User: The target is a Pvc16 N-terminal domain-containing protein from Pseudomonadales.

Target sequence: MKRVRKRFIIQGITAPAWRGLQMNHGGLMTHSMPLYSALAFVAAELNVYLRQQLQLSEDLVLLAPVVEADGSLTLDMDNKLSFSLLNVALEPGASGASAGAAGAGRAPANLNLEVLIAASFSGRNYSEGLALLSAVMGFFQATPLFNRQRFAALPEGIELISLELRSLSHAELQQLWTALNTGYRPSLLYKVWVLAQA

Starting nanobody, numbered sequentially: QVQLQESGGGLVQPGGSLRLSCAASGDLSGLNAMGWYRQSPGKQRELVATIVILASGDHVYSVKGRFTISRENAKNAWYLQMNSLKPEDTGVYYCHAYGEGRPDSWGQGTQVTVSS

Predicted starting complex, target first:
Amino acid sequence: MKRVRKRFIIQGITAPAWRGLQMNHGGLMTHSMPLYSALAFVAAELNVYLRQQLQLSEDLVLLAPVVEADGSLTLDMDNKLSFSLLNVALEPGASGASAGAAGAGRAPANLNLEVLIAASFSGRNYSEGLALLSAVMGFFQATPLFNRQRFAALPEGIELISLELRSLSHAELQQLWTALNTGYRPSLLYKVWVLAQA
Amino acid sequence: QVQLQESGGGLVQPGGSLRLSCAASGDLSGLNAMGWYRQSPGKQRELVATIVILASGDHVYSVKGRFTISRENAKNAWYLQMNSLKPEDTGVYYCHAYGEGRPDSWGQGTQVTVSS
């Protein structure tokens, strides 16, 4: 196996900026941003793993859109993995004998997300991009579920996060990259289930 | 859809044990998670334990505290084993099932009272 020798240079945009949004009400506050918090947490954990596996000091995973068309961020994606939200689905309302029966509270919220991890590597570095995607697959295979018992940094208000690799047909892959309106790159699509505390 | 019925609740002394059962019927195909929530007086319903079923068929368990969760595939049932019970474990325990694209399914709840 050919080892990657290039340094990956990224600018971190991970979750630290969001911890200052917690409201002070003289006590405990429930976070109302489980979408961002969950994605930022998973990207951060993936970065810890990849830095260890590659013995690098810099983050390789950037929570960012696949396409720079949003104009709000300066992205240097050369030899980086993008970690991008593609879709959000709330599940249908609860059913059963006690659905919605809550004295002081609300039922838990289920978020079903689709996240694309794409390798933006030049042709010279194509095999390095594939090696990183392989490491990503290995990480989530070993860690398909995040809970507070195993991950103390799990954001407040999130009970668990589960990730599963989704298989795409050739037609689905074409539809995805056509909708993104950019050139194909090697990528992984994960279905992400976030169970948020109400 | 999926119908859930809890059993096994009751009064127990501190330090005791209790086993809750959830019997499931209906269309059980496509479930991604099954588990237990509890609602203590004056509090929100909170997750106690769940079994997450991956597309591979593997089971991943998430459990709080001194409890364990198990599934009996042949009987379409799952169980919450509660040991070393404390008064703060008092509440109504609900079994729960989730499948992607389907409404969450809840049972009627079973009362657990840990009385000193």

The structures and the effects judged at their interfaces are all computed predictions, not measurements.

What happens on changing the binder's tyrosine 98 to glutamine and aspartate 104 to serine, both in CDR3?

Expert: Tyr98 hydrogen-bonds to the target's Glu91 and lies against Asn110 and Trp193, while Asp104 hydrogen-bonds to its Ser95 and Asn110. The pair is predicted to be very harmful. The mutant has no reliable binding pose, and either edit could be responsible.

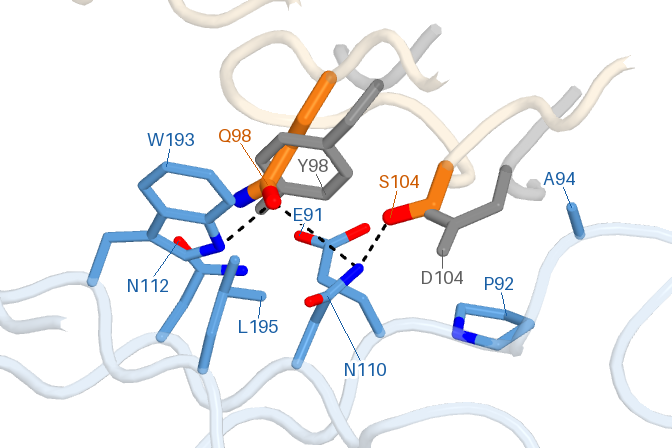
Tyrosine 98 to glutamine and aspartate 104 to serine near the target's Glu91, Asn110 and Trp193, with old side chains gray, new ones orange and target residues blue. Only one of the repeated predictions is pictured each time, with dashes for its possible hydrogen bonds; only those that persist from model to model count as bonds in the text.

User: What about glycine 101 to aspartate, also in CDR3?

Expert: Gly101 hydrogen-bonds through its backbone to the target's Glu91. Predicted affinity is far lower, with no dependable placement of the nanobody. The new carboxylate may be repelled by that glutamate.

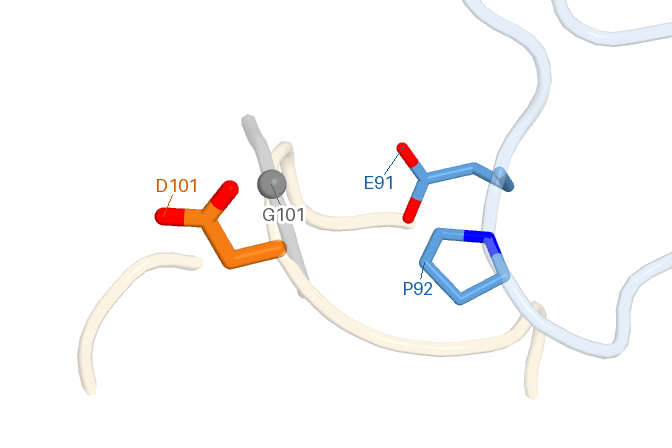
Glycine 101 to aspartate beside the target's Glu91 and Pro92.

User: And glutamate 100 to aspartate with glycine 101 to arginine?

Expert: Beside Gly101's backbone bond, Glu100 forms a salt bridge with the target's Lys191 and a hydrogen bond with its Asn112. These edits are expected to reduce affinity sharply, and the pose becomes uncertain. The shorter aspartate might not reach its partners, but the arginine could also be at fault.

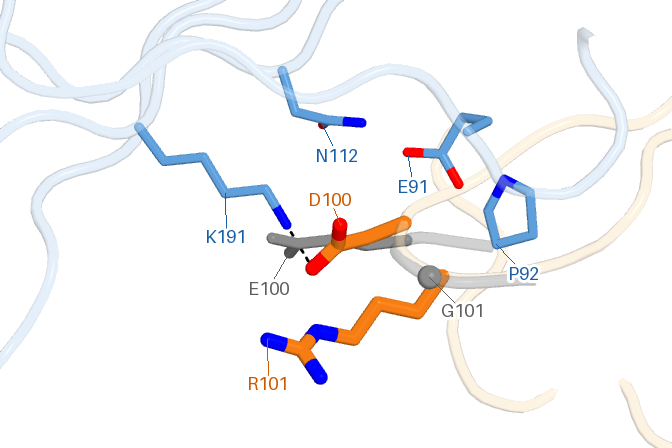
Glutamate 100 to aspartate and glycine 101 to arginine near the target's Glu91, Asn112 and Lys191.

User: Suppose glutamate 100 to aspartate comes with isoleucine 53 to valine, in CDR2?

Expert: Ile53 has no consistent target contact, whereas Glu100 reaches the target's Asn112 and Lys191. This combination is also predicted to be very harmful, leaving no trustworthy pose. Suspicion falls on Asp100, shared with the previous mutant, though neither isolates it.

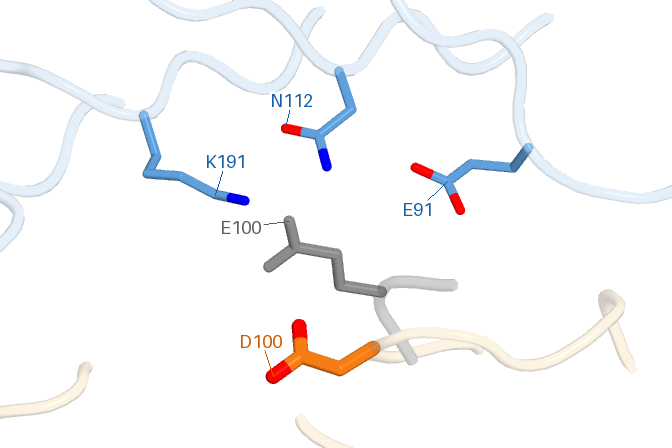
Glutamate 100 to aspartate, overlaid on the parent's pose, with the target's Asn112 and Lys191.

User: How does tyrosine 98 to glutamine fare alone?

Expert: The tyrosine touches the target's Glu91, Asn110 and Trp193. Predicted affinity is much lower, and no convincing complex forms, so this edit alone can account for the first mutant's result. A polar amide may be a poor neighbor for the tryptophan ring. The starting design remains the parent.

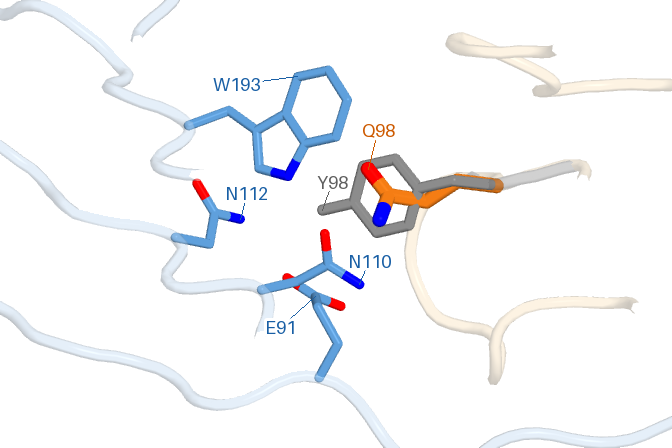
Tyrosine 98 to glutamine, overlaid on the parent's pose, near the target's Glu91, Asn110 and Trp193.

User: What does leucine 54 to arginine do in CDR2?

Expert: Leu54 rests against the target's Pro144 and Glu164. The edit is expected to enhance affinity, and this mutant becomes the parent. Arg54 forms a salt bridge with Glu164 and a hydrogen bond to the target's Leu163 backbone. Giving the acid a positive partner probably outweighs what is lost elsewhere: binder Val52's contact with target Leu145, and binder Lys64's salt bridge with target Glu159.

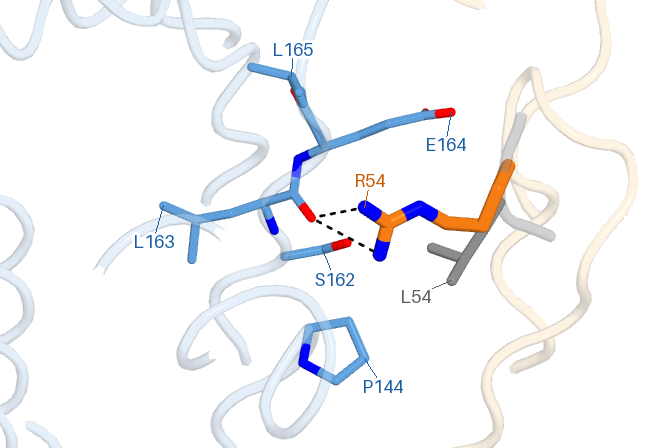
Leucine 54 to arginine among the target's Pro144, Leu163 and Glu164.

User: What about asparagine 32 to glutamine, in CDR1, with glycine 101 to tyrosine?

Expert: Asn32 makes no lasting contact, and Gly101 offers its backbone to the target's Glu91. Together the edits are predicted to be helpful, and both carry forward. The longer Gln32 hydrogen-bonds to the target's Asn112 and meets Trp193. Tyr101 keeps the backbone bond and adds an uncharged ring against the target's Ala89. Either could explain the gain.

Other contacts shift too. The binder's Thr50 and Val52 now touch the target's Leu160 and Ser162, respectively, and its Tyr98 trades the target's Glu91 and Asn110 for Leu195.

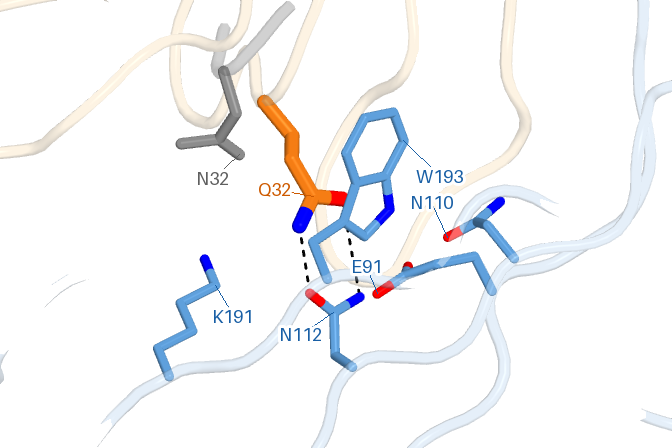
Asparagine 32 to glutamine near the target's Asn112 and Trp193.

User: And valine 52 to serine, in CDR2?

Expert: Val52 sits against the target's Ser162 and Trp193. With serine, predicted affinity is far lower and the nanobody lacks a settled position. A small polar group probably cannot replace valine's nonpolar contact with the tryptophan.

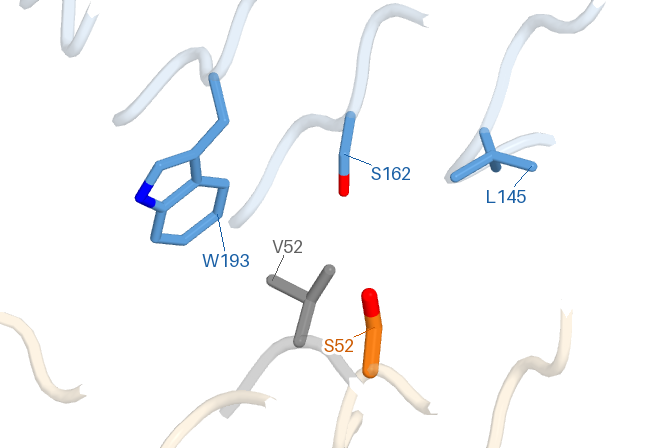
Valine 52 to serine beside the target's Ser162 and Trp193.

User: What follows from glutamine 32 to phenylalanine plus tyrosine 98 to phenylalanine?

Expert: Both original residues touch the target's Trp193, with Gln32 also bonding to its Asn112 and Tyr98 meeting its Leu195. The pair is expected to reduce affinity greatly, and no reliable pose emerges. Phe32 cannot make glutamine's side-chain hydrogen bond, but this mutant alone cannot separate the edits.

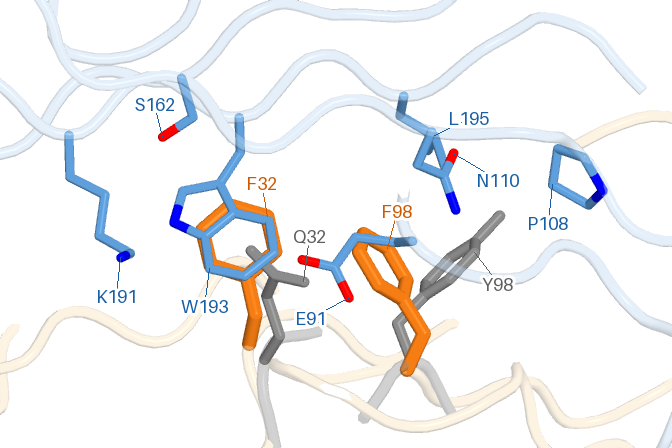
Glutamine 32 to phenylalanine and tyrosine 98 to phenylalanine around the target's Trp193 and Leu195.

User: How about tyrosine 98 to alanine?

Expert: In this parent, Tyr98 leans on the target's Trp193 and Leu195. The edit is predicted to be harmless, without any advantage, so the parent stays. Ala98 still touches Trp193. The binder loses the contacts with the target's Leu160 and Ser162, but hydrogen bonds from its Ser56 to target Glu164 and its Asp104 to target Asn110 may compensate. A ring thus seems optional here. Glutamine's polarity may have mattered more than its size, although that edit had a different parent.

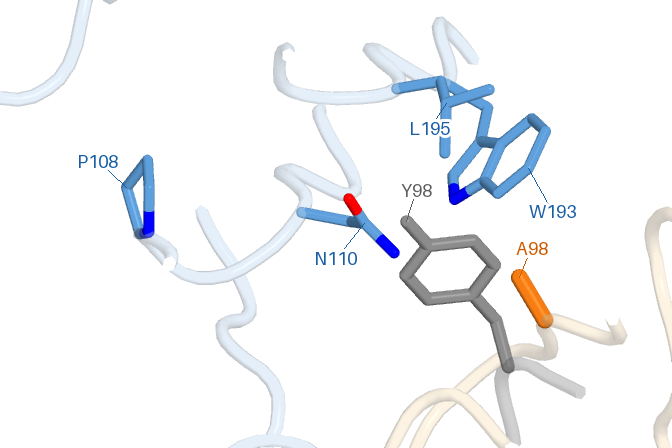
Tyrosine 98 to alanine near the target's Trp193 and Leu195.

User: What does arginine 102 to tyrosine do in CDR3?

Expert: Arg102 only grazes the target's Glu91 and Pro92. Predicted affinity is about the same, and the edit is not kept. Tyr102 just brushes Pro92, suggesting a peripheral position. The binder's Glu100 also loses its salt bridge with the target's Lys191, at no evident net cost.

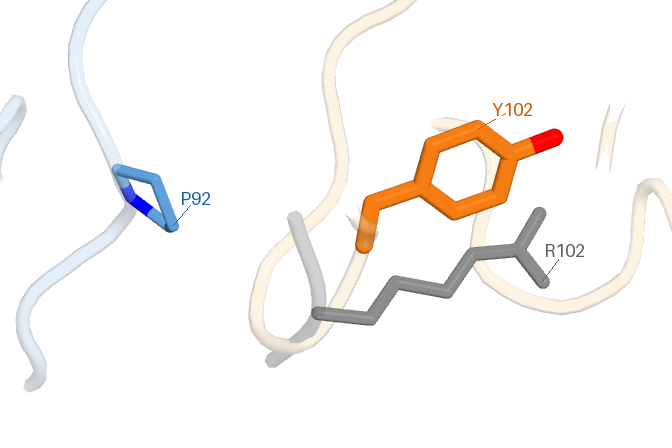
Arginine 102 to tyrosine beside the target's Pro92.

User: And tyrosine 98 to phenylalanine by itself?

Expert: The parent's Tyr98 contacts the target's Trp193 and Leu195, with no hydrogen bond to the target. Predicted affinity is higher, making this mutant the new parent. Phe98 keeps those contacts and adds the target's Pro108. The binder's His96 also reaches Pro108, and its Thr50 reaches Trp193. Dropping the hydroxyl probably suits this nonpolar patch. The result also implicates Phe32 in the earlier double phenylalanine mutant, which came from the same parent.

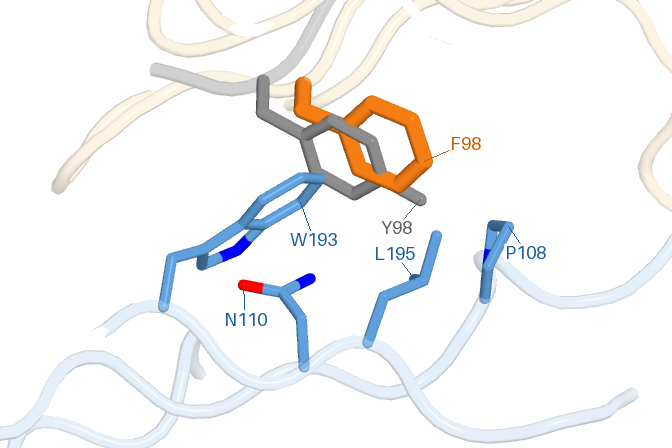
Tyrosine 98 to phenylalanine among the target's Pro108, Trp193 and Leu195.

User: What about proline 103 to arginine, in CDR3?

Expert: Pro103 makes only glancing contact with the target's Ser95. The edit is expected to leave affinity essentially unchanged, and the parent stands. Arg103 finds no steady partner, so little seems to be gained or lost.

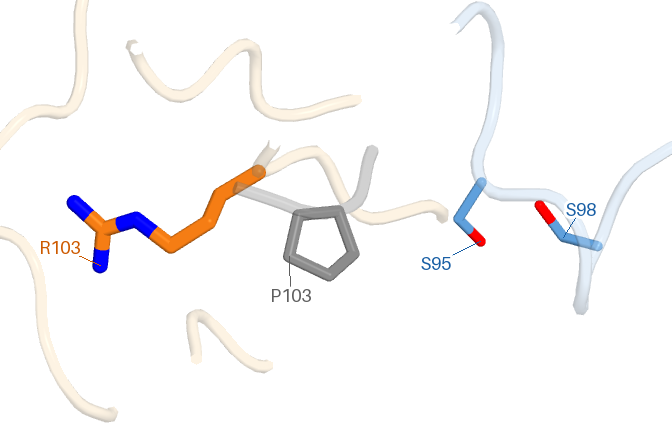
Proline 103 to arginine near the target's Ser95 and Ser98.

User: How does threonine 50 to glycine fare in CDR2?

Expert: Thr50 nestles against the target's Leu160 and Trp193. Removing its side chain is predicted to be very harmful, and the binding pose is no longer credible. Glycine may leave a gap against these hydrophobic residues or loosen the binder's local structure.

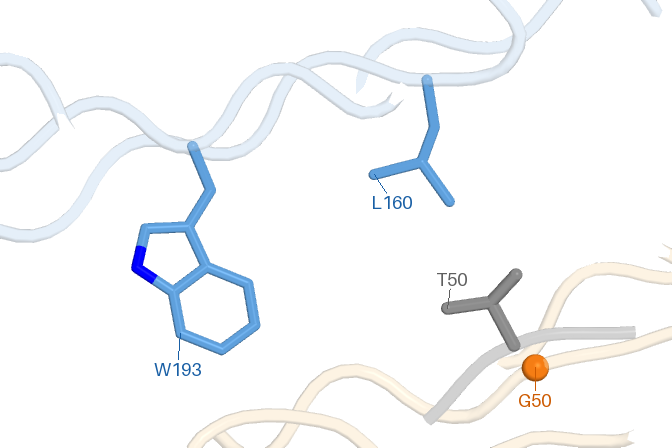
Threonine 50 to glycine beside the target's Leu160 and Trp193.

User: And aspartate 104 to glutamate?

Expert: Asp104 touches the target's Ser95 and lies near the like charge of its Glu91. The edit is predicted to be neutral and is not carried forward. Glu104 only skims the target's Gly93 and Ser95. The binder's Gly99 gains a backbone hydrogen bond to Glu91, while its His96 and Phe98 lose the target's Pro108 and its Glu100 loses Lys191. These changes may roughly cancel.

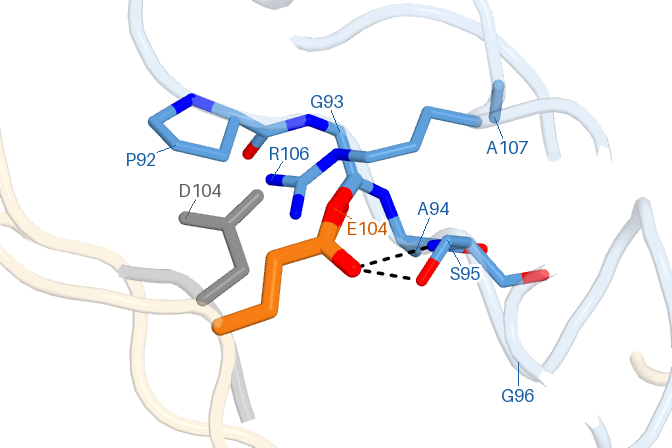
Aspartate 104 to glutamate near the target's Gly93 and Ser95.

User: What happens with serine 56 to isoleucine, in CDR2?

Expert: Ser56 has only a faint contact with the target's Glu164. Predicted affinity is much lower, with no dependable pose. So slight a contact does not explain this, though a branched hydrophobic group might crowd the acid or distort the loop.

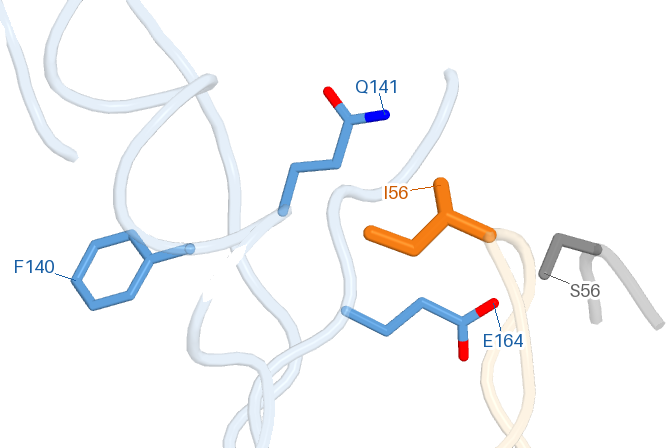
Serine 56 to isoleucine, overlaid on the parent's pose, near the target's Phe140, Gln141 and Glu164.

User: Which design is best overall?

Expert: It combines asparagine 32 to glutamine, leucine 54 to arginine, tyrosine 98 to phenylalanine and glycine 101 to tyrosine. Its predicted affinity is far higher than the starting design's, and its interface is modelled with confidence.

Final sequence: QVQLQESGGGLVQPGGSLRLSCAASGDLSGLQAMGWYRQSPGKQRELVATIVIRASGDHVYSVKGRFTISRENAKNAWYLQMNSLKPEDTGVYYCHAFGEYRPDSWGQGTQVTVSS

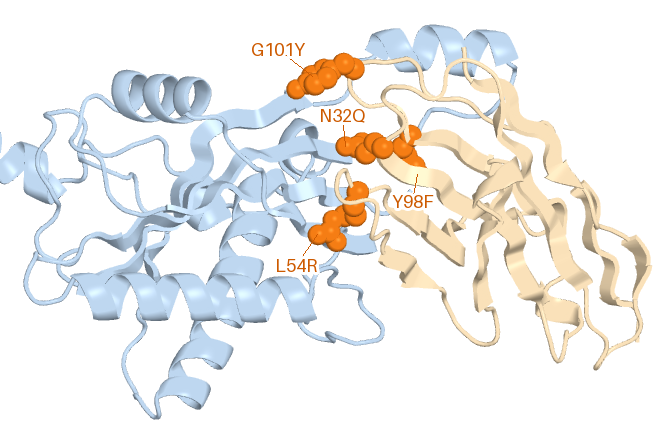
The whole final complex, with the target pale blue, the binder pale orange and the side chains that differ from the start as orange spheres.

User: What does this target want from a binder?

Expert: The predictions favor close contact around the target's Trp193, supplied by the binder's Gln32, Ala33, Thr50, Val52 and Phe98. They prefer a nonpolar residue at 98, with phenylalanine best among those tried, and support keeping the compact, branched side chains at 50 and 52.

Around this center, they favor a positive Arg54 against the target's Glu164 and, as a pair, a hydrogen-bonding Gln32 at its Asn112 and an aromatic Tyr101 at its Ala89. In the final model, the binder's Glu100 and Lys64 also form salt bridges with the target's Lys191 and Glu159, respectively. Binder positions 102 to 104 tolerate the single edits tried, without benefit.

The predictions argue against glycine at 50, serine at 52, isoleucine at 56, glutamine at 98 and aspartate at 101. Phenylalanine at 32, aspartate at 100 and arginine at 101 are also suspect, though each appears only alongside another edit.